# Editing an antibody Fv against dynein light chain Tctex-type 1

The target, Tctex-type 1 from Spirurina: MMSDTYPVENSASHLVPLSQEVQTISKEALDNIIGNSPYWHVTTNQWSQQAVETITTNLVKLNKPYKYIVTCVIMQTNTGAGLSVSSTCYWDKATDLSFTVRWENKAVVTIVNVFAVAI

The starting Fv: VH: EVQLVESGGGLVQPGGSLRLSCAASGFSFNFYIMSWVRQAPGKGLEWVSLIWVGGTAYYADSVKGRFIISRDNSKNTLYLQMNSLRAEDTAVYYCARINKKRNSLVWGQGTTVTVSS VL: DIQLTQSPSFLSASVGDRVTITCRASQGIDDFLAWYQQKPGKAPKLLIYGASNLHSGVPSRFSGSGSGTEFKLTISSLQPEDFATYYCQQGYDQTRWTFGQGTRLEIK

Predicted complex (target, then binder):
């Protein structure tokens, strides 16, 4: 097993891991798009579309050398249905990354997947 | 601190056009749904329009087809293009940021539009 | 559209009085109700969100209650600076926000 040691104090304000940026950007987007809203069938498609656009736009602003693929699944929490989401890809494990962000309020569970493919 | 500063109000004749601007600062504009709310003299608050980050817009029936909301995310600026203005469009126009966690508004200072001959 | 009806439309009261303003929604809106105070010539100011949560910096004499279709804003001991018009606003409908017609509060 390869072990990388990172100093706890090494410039956390200047060197934010992409995983933390994805989490922060996705949470902020979903907080402001969905927030505390009830499930509303008329607007749910708009929520997911706005989420992927907002997240992608803000990831691009980080100026990191990646192409991004962003997906967003929104499911109403009180349907009694289970949710299982899986994904895979064939890519360069040395340089390419993937992240999953779970977000929820009383009405919905939202799953965001971000794939960062090195340029 | 959140600041929303409207401009572009003034006196205009019926049938005329006017473009309002709202300069936003103190928050990450690119995450927020933005809105216009108006208040005619001596009257209550009336929602006018809102626009999502990606540009999808919704309008009150009273302005649909005449007003166009838009945003420039690179300039942190919200716009309202008002065409075919009528006397009943006379109002103070407020820029507002939607807080979806609280389902409430953060308000600007307002700009006055007067439509009269 | 979700319509909000405030009562009373006008209220006159003395400093120190307990004042209650009611907002009724035309359909259930859970707790997605905000209250604003507006003084002449100024933008509205948020008082209460989520029906009952006091916004930061708002005096504790203000309180909100209710859910579903009926909501109340209460001022427990009216102060001279509370002279204003009060509005309720629903945020339940994602595409059409609406306000109550307002309640003008005058201090004797």

The site comprised two helical stretches of the target, Ile25–Ile34 and Thr43–Lys61, and the loop between them. Numbering is sequential along each chain, and "heavy-chain" and "light-chain" always refer to the antibody. All structures and binding outcomes here were computed, not measured.

## Heavy-chain Asn103Asp, light-chain Phe32Ile

Heavy-chain Asn103 (CDR-H3) grazed target Asn36 and Ser37, while light-chain Phe32 (CDR-L1) lay against both and Pro38. Predicted binding was essentially unchanged, so the starting design remained the current lead. Asp103 stayed peripheral and Ile32 reached only Pro38, suggesting that partial coverage of this loop was tolerable.

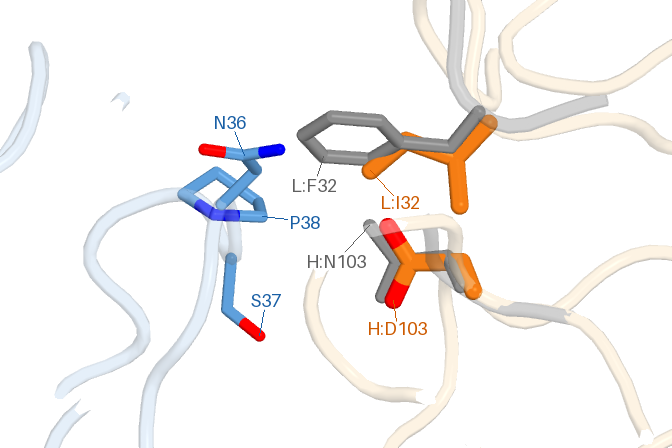
Light-chain Phe32Ile and heavy-chain Asn103Asp beside target Asn36–Pro38, with old side chains gray, new ones orange and target residues blue. In every panel, a dashed line is a polar contact in that particular model; the text follows the consensus of the predictions, so the two can differ.

## Heavy-chain Tyr32Leu, Ile33Tyr, Lys100Tyr

In CDR-H1, Tyr32 hydrogen-bonded to target Glu28 and touched Asn32, which Ile33 brushed. Lys100 lay along target Asn32–Ile34 and bonded to Asn36 and Ser37. This mutant underperformed badly in silico. No reliable binding arrangement emerged, leaving the cause unclear.

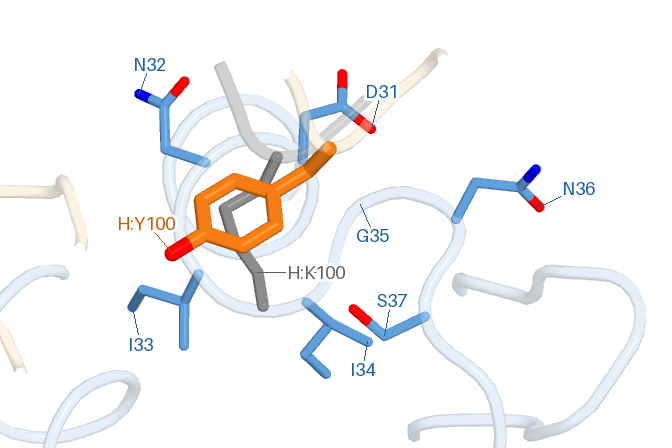
Heavy-chain Lys100Tyr with target Asp31–Ser37.

## Heavy-chain Phe31Leu, Val53Tyr, Thr56Ile

Phe31 spanned both target helices, touching Ile25, Glu28, Ala29, Thr54 and Asn58. In CDR-H2, Val53's backbone bonded to target Gln50, and Thr56 to Gln46. The edits were predicted to diminish binding sharply. The complex could not be modelled confidently; losing the bridging ring was one plausible cause.

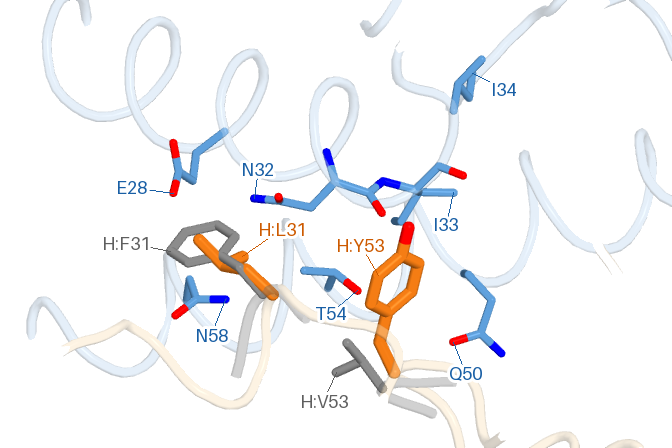
Heavy-chain Phe31Leu and Val53Tyr, overlaid on the earlier pose, near target Glu28, Gln50, Thr54 and Asn58.

## Heavy-chain Trp52Tyr, light-chain Phe32Leu

Heavy-chain Trp52 rested on target Ile33, Gln46, Trp47 and Gln50, and light-chain Phe32 covered Asn36–Pro38. The pair outperformed the start in silico and became the current lead.

Tyr52 hydrogen-bonded to target Trp47, while Leu32 kept only Pro38. Heavy-chain Asn30 and Lys100 gained bonds to target Asn58 and the Ile33 backbone, respectively. Better seating overall may have outweighed the smaller side chains.

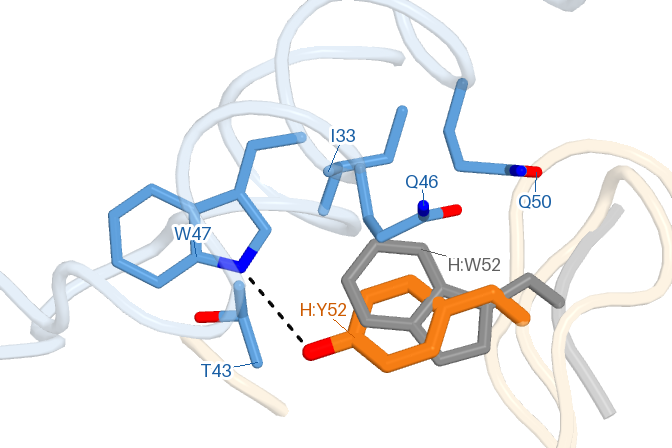
Heavy-chain Trp52Tyr among target Ile33, Gln46, Trp47 and Gln50.

## Heavy-chain Tyr32Asp, Tyr52Trp

Tyr32 now leaned on target Asn32, and Tyr52 on Trp47 and Gln50. Predicted binding fell steeply, with no trustworthy pose. Since the starting design had accommodated Trp52, Asp32 was the likelier cause, perhaps because it put negative charge near target Glu28.

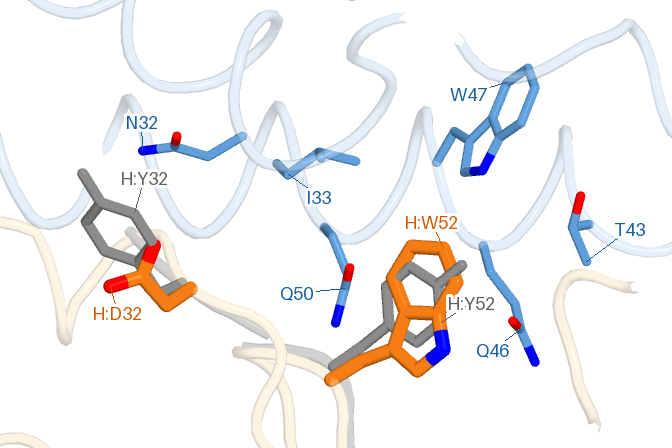
Heavy-chain Tyr52Trp and Tyr32Asp with target Asn32, Trp47 and Gln50.

## Heavy-chain Gly54Thr, Asn103Thr, light-chain Thr95Phe

Heavy-chain Gly54 made a backbone bond to target Gln50, and Asn103 skimmed Asn36. Light-chain Thr95 (CDR-L3) hardly reached target Trp40, Val42 and Thr43. The mutant underperformed the current lead in silico.

The new heavy-chain Thr54 bonded to target Gln50 and Glu53, and light-chain Phe95 met Thr43. However, heavy-chain Asn30 and Val53 lost their hydrogen bonds, and Tyr52 its packing on target Trp47. These trades did not clearly explain the decline.

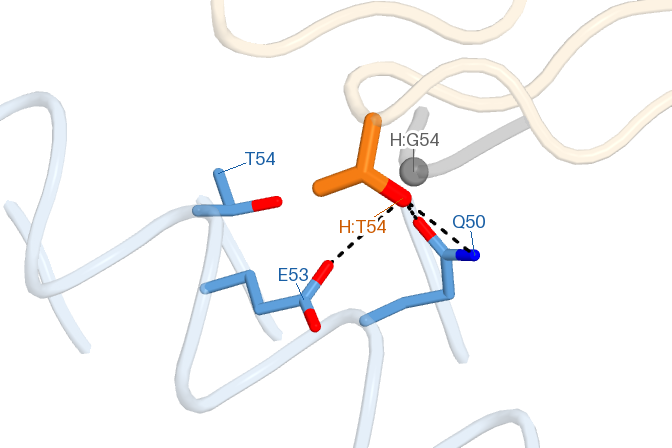
Heavy-chain Gly54Thr beside target Gln50, Glu53 and Thr54.

## Heavy-chain Asn30His, Ile33Val

Asn30 hydrogen-bonded to target Asn58, while heavy-chain Ile33 lightly touched target Asn32 and Ile33. Together the edits were predicted to diminish binding. His30 preserved the bond, but Val33 made no lasting contact, so shortening that side chain may have left a gap.

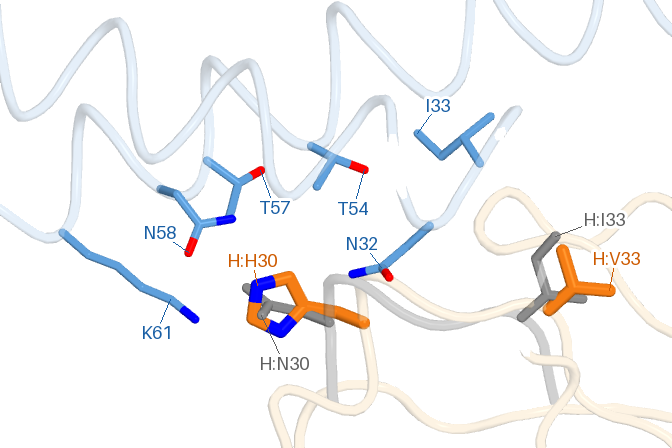
Heavy-chain Asn30His and Ile33Val with target Asn32, Ile33 and Asn58.

## Heavy-chain Phe31Pro, Asn103Tyr

Phe31 still bridged the helices, whereas Asn103 sat at the fringe by target Asn36. In silico, this mutant fell far behind and had no dependable pose. Proline removes the aromatic ring and constrains the backbone, making it the stronger suspect.

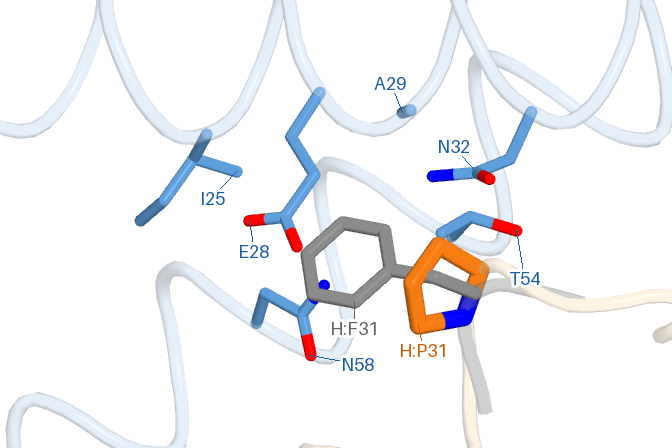
Heavy-chain Phe31Pro facing target Ile25, Glu28, Ala29, Thr54 and Asn58.

## Heavy-chain Thr56Ser, Lys100Tyr, light-chain Tyr92Phe

Heavy-chain Thr56 bonded to target Gln46, Lys100 followed the first helix into the loop, and light-chain Tyr92 lay on Pro38 and Trp40. The combination underperformed in silico.

Phe92 kept both contacts, and Ser56 switched to target Gln50. Tyr100 lost target Ile34 and the bonds to Ser37 and the Ile33 backbone. A rigid ring probably suited this junction less than a flexible chain tipped with a hydrogen-bond donor.

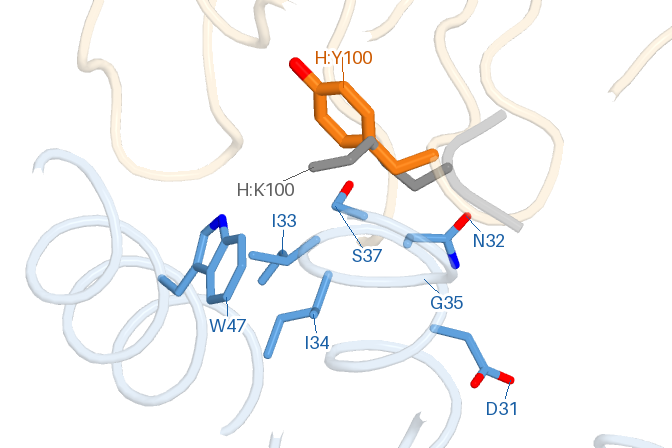
Heavy-chain Lys100Tyr with target Asn32, Ile33, Ile34 and Ser37.

## Heavy-chain Gly54Ser, Gly55Ser, light-chain Tyr92Leu

Both heavy-chain glycines bordered target Gln50, with Gly54 bonding to it, and light-chain Tyr92 covered Pro38 and Trp40. The mutant roughly tied in silico, and the current lead stayed.

Ser54 bonded to target Glu53, Ser55 made no persistent contact, and Leu92 retained both partners. Hydrophobic bulk seemed sufficient at light-chain 92.

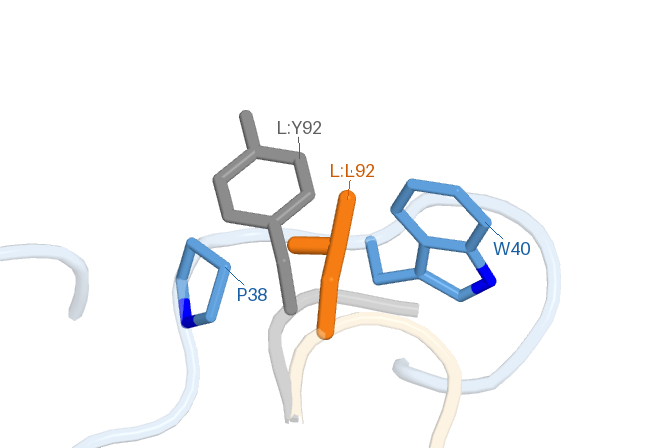
Light-chain Tyr92Leu against target Pro38 and Trp40.

## Heavy-chain Ile33His, Gly54Met

Heavy-chain Ile33 only grazed the first helix, and Gly54 offered target Gln50 just its backbone. These edits were predicted to boost binding, and both were carried forward.

His33 packed against target Ile33 and bonded to the backbone of target Asn32 and Ile33. Met54 stretched across target Gln50 and Glu53. Histidine can reach exposed backbone groups near a helix end, and methionine can drape over long polar side chains, so either may have helped.

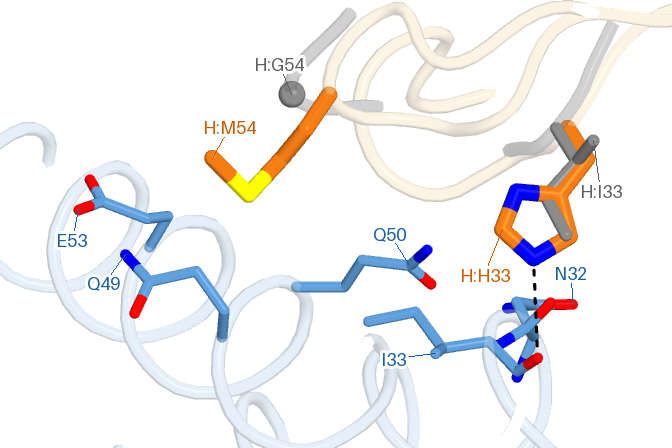
Heavy-chain Ile33His and Gly54Met with target Asn32, Ile33, Gln50 and Glu53.

## Heavy-chain Phe31Asp, Lys101Ser

Phe31 touched both helices. Lys101 contacted target Gly35 and formed a salt bridge with Asp31, but sat near the like-charged Lys27. A large drop in predicted binding followed.

The new heavy-chain Asp31 retained only target Thr54 and Asn58, while Ser101 bonded to the backbone of target Asp31. Losing the hydrophobic bridge to the first helix probably mattered most.

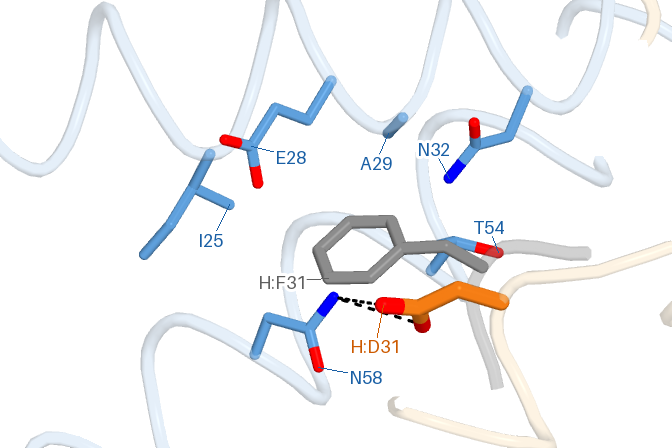
Heavy-chain Phe31Asp near target Glu28, Ala29, Thr54 and Asn58.

## Heavy-chain Tyr52Trp, Lys101Leu, light-chain Leu32Tyr

Heavy-chain Tyr52 now touched target Thr43 and Gln50, Lys101 paired with Asp31, and light-chain Leu32 reached only Pro38. This mutant outperformed the current lead in silico and replaced it.

Trp52 added target Gln46 and Trp47, and light-chain Tyr32 covered Asn36–Pro38. Leu101 kept its packing on target Asp31 and Gly35, shedding both the salt bridge and the repulsion from Lys27. Broader packing plausibly helped, though no edit was isolated.

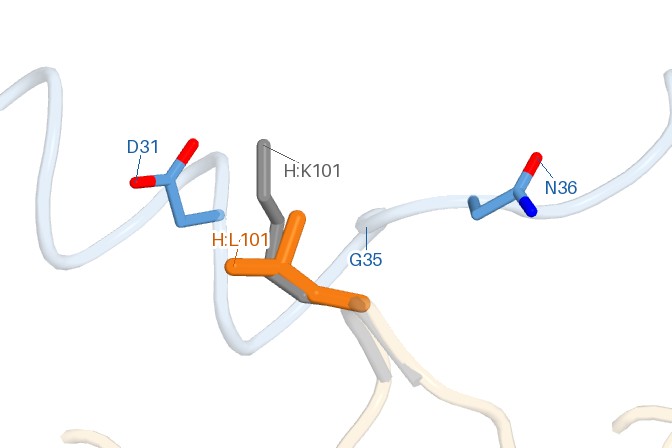
Heavy-chain Lys101Leu beside target Asp31, Gly35 and Asn36.

## Heavy-chain Met54Arg, light-chain Tyr32Asp

Heavy-chain Met54 lay over target Gln50 and Glu53, and light-chain Tyr32 over the loop. The changes were predicted to diminish binding.

Arg54 added a salt bridge to target Glu53, but light-chain Asp32 lost steady contact, and heavy-chain Val53, Tyr58 and Asn103 lost hydrogen bonds. The new charge pair apparently could not compensate for uncovering the loop.

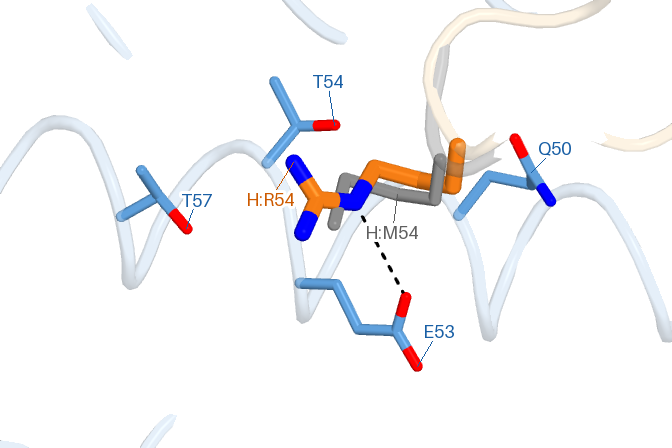
Heavy-chain Met54Arg with target Gln50 and Glu53.

## Heavy-chain Phe31Trp, Tyr32Arg, Thr56Ser

Phe31 spanned the helices, Tyr32 rested on target Asn32, and Thr56 now bonded to Gln50. The mutant underperformed by a wide margin in silico.

Trp31 kept every partner and added target Asn32, to which Arg32 also bonded. Ser56 and the Met54 backbone lost their bonds to target Gln50, and Asn30 its bond to Asn58. The larger ring may have unsettled the fit, though the contacts did not fully explain so large a drop.

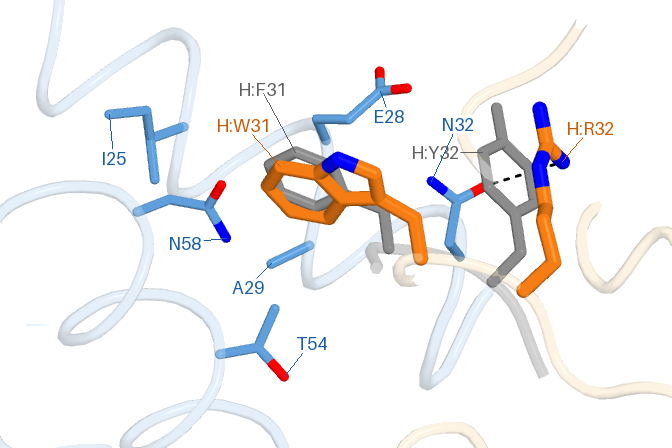
Heavy-chain Phe31Trp and Tyr32Arg with target Glu28, Asn32, Thr54 and Asn58.

## The resulting design and what the target wants

The best design overall came from the Tyr52Trp, Lys101Leu and Leu32Tyr mutant: VH: EVQLVESGGGLVQPGGSLRLSCAASGFSFNFYHMSWVRQAPGKGLEWVSLIWVMGTAYYADSVKGRFIISRDNSKNTLYLQMNSLRAEDTAVYYCARINKLRNSLVWGQGTTVTVSS VL: DIQLTQSPSFLSASVGDRVTITCRASQGIDDYLAWYQQKPGKAPKLLIYGASNLHSGVPSRFSGSGSGTEFKLTISSLQPEDFATYYCQQGYDQTRWTFGQGTRLEIK

It differed from the start by heavy-chain Ile33His, Gly54Met and Lys101Leu and light-chain Phe32Tyr. Its predicted binding was far better, with a confidently modelled interface.

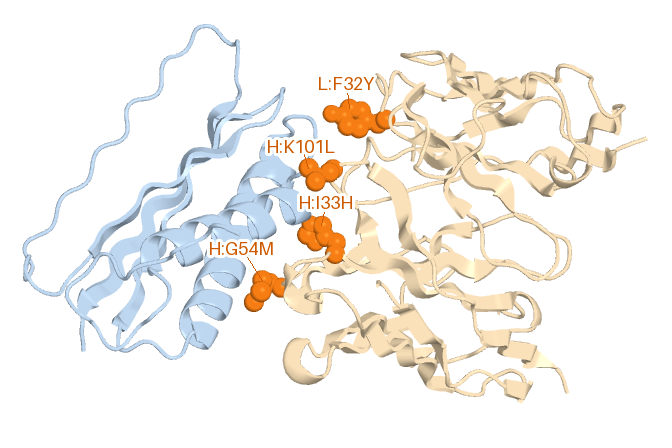
The final complex, with target pale blue, binder pale orange and side chains differing from the start as orange spheres.

The predictions favored heavy-chain Phe31 bridging the helices, Tyr32 against target Asn32, and a flexible Lys100 at the helix–loop junction. Around that core, they favored heavy-chain His33 bonding to target backbone, an aromatic at 52, Met54 over target Gln50 and Glu53, and an uncharged Leu101. On the target loop, light-chain Tyr32 featured in the best design, and light-chain 92 tolerated tyrosine or leucine.

Because edits came in groups, these assignments remain inferences. The predictions argued most strongly against replacing heavy-chain Phe31 or Tyr32, as every such mutant fared far worse. They also disfavored tyrosine at heavy-chain 100, aspartate at light-chain 32, and trading established packing for a new salt bridge.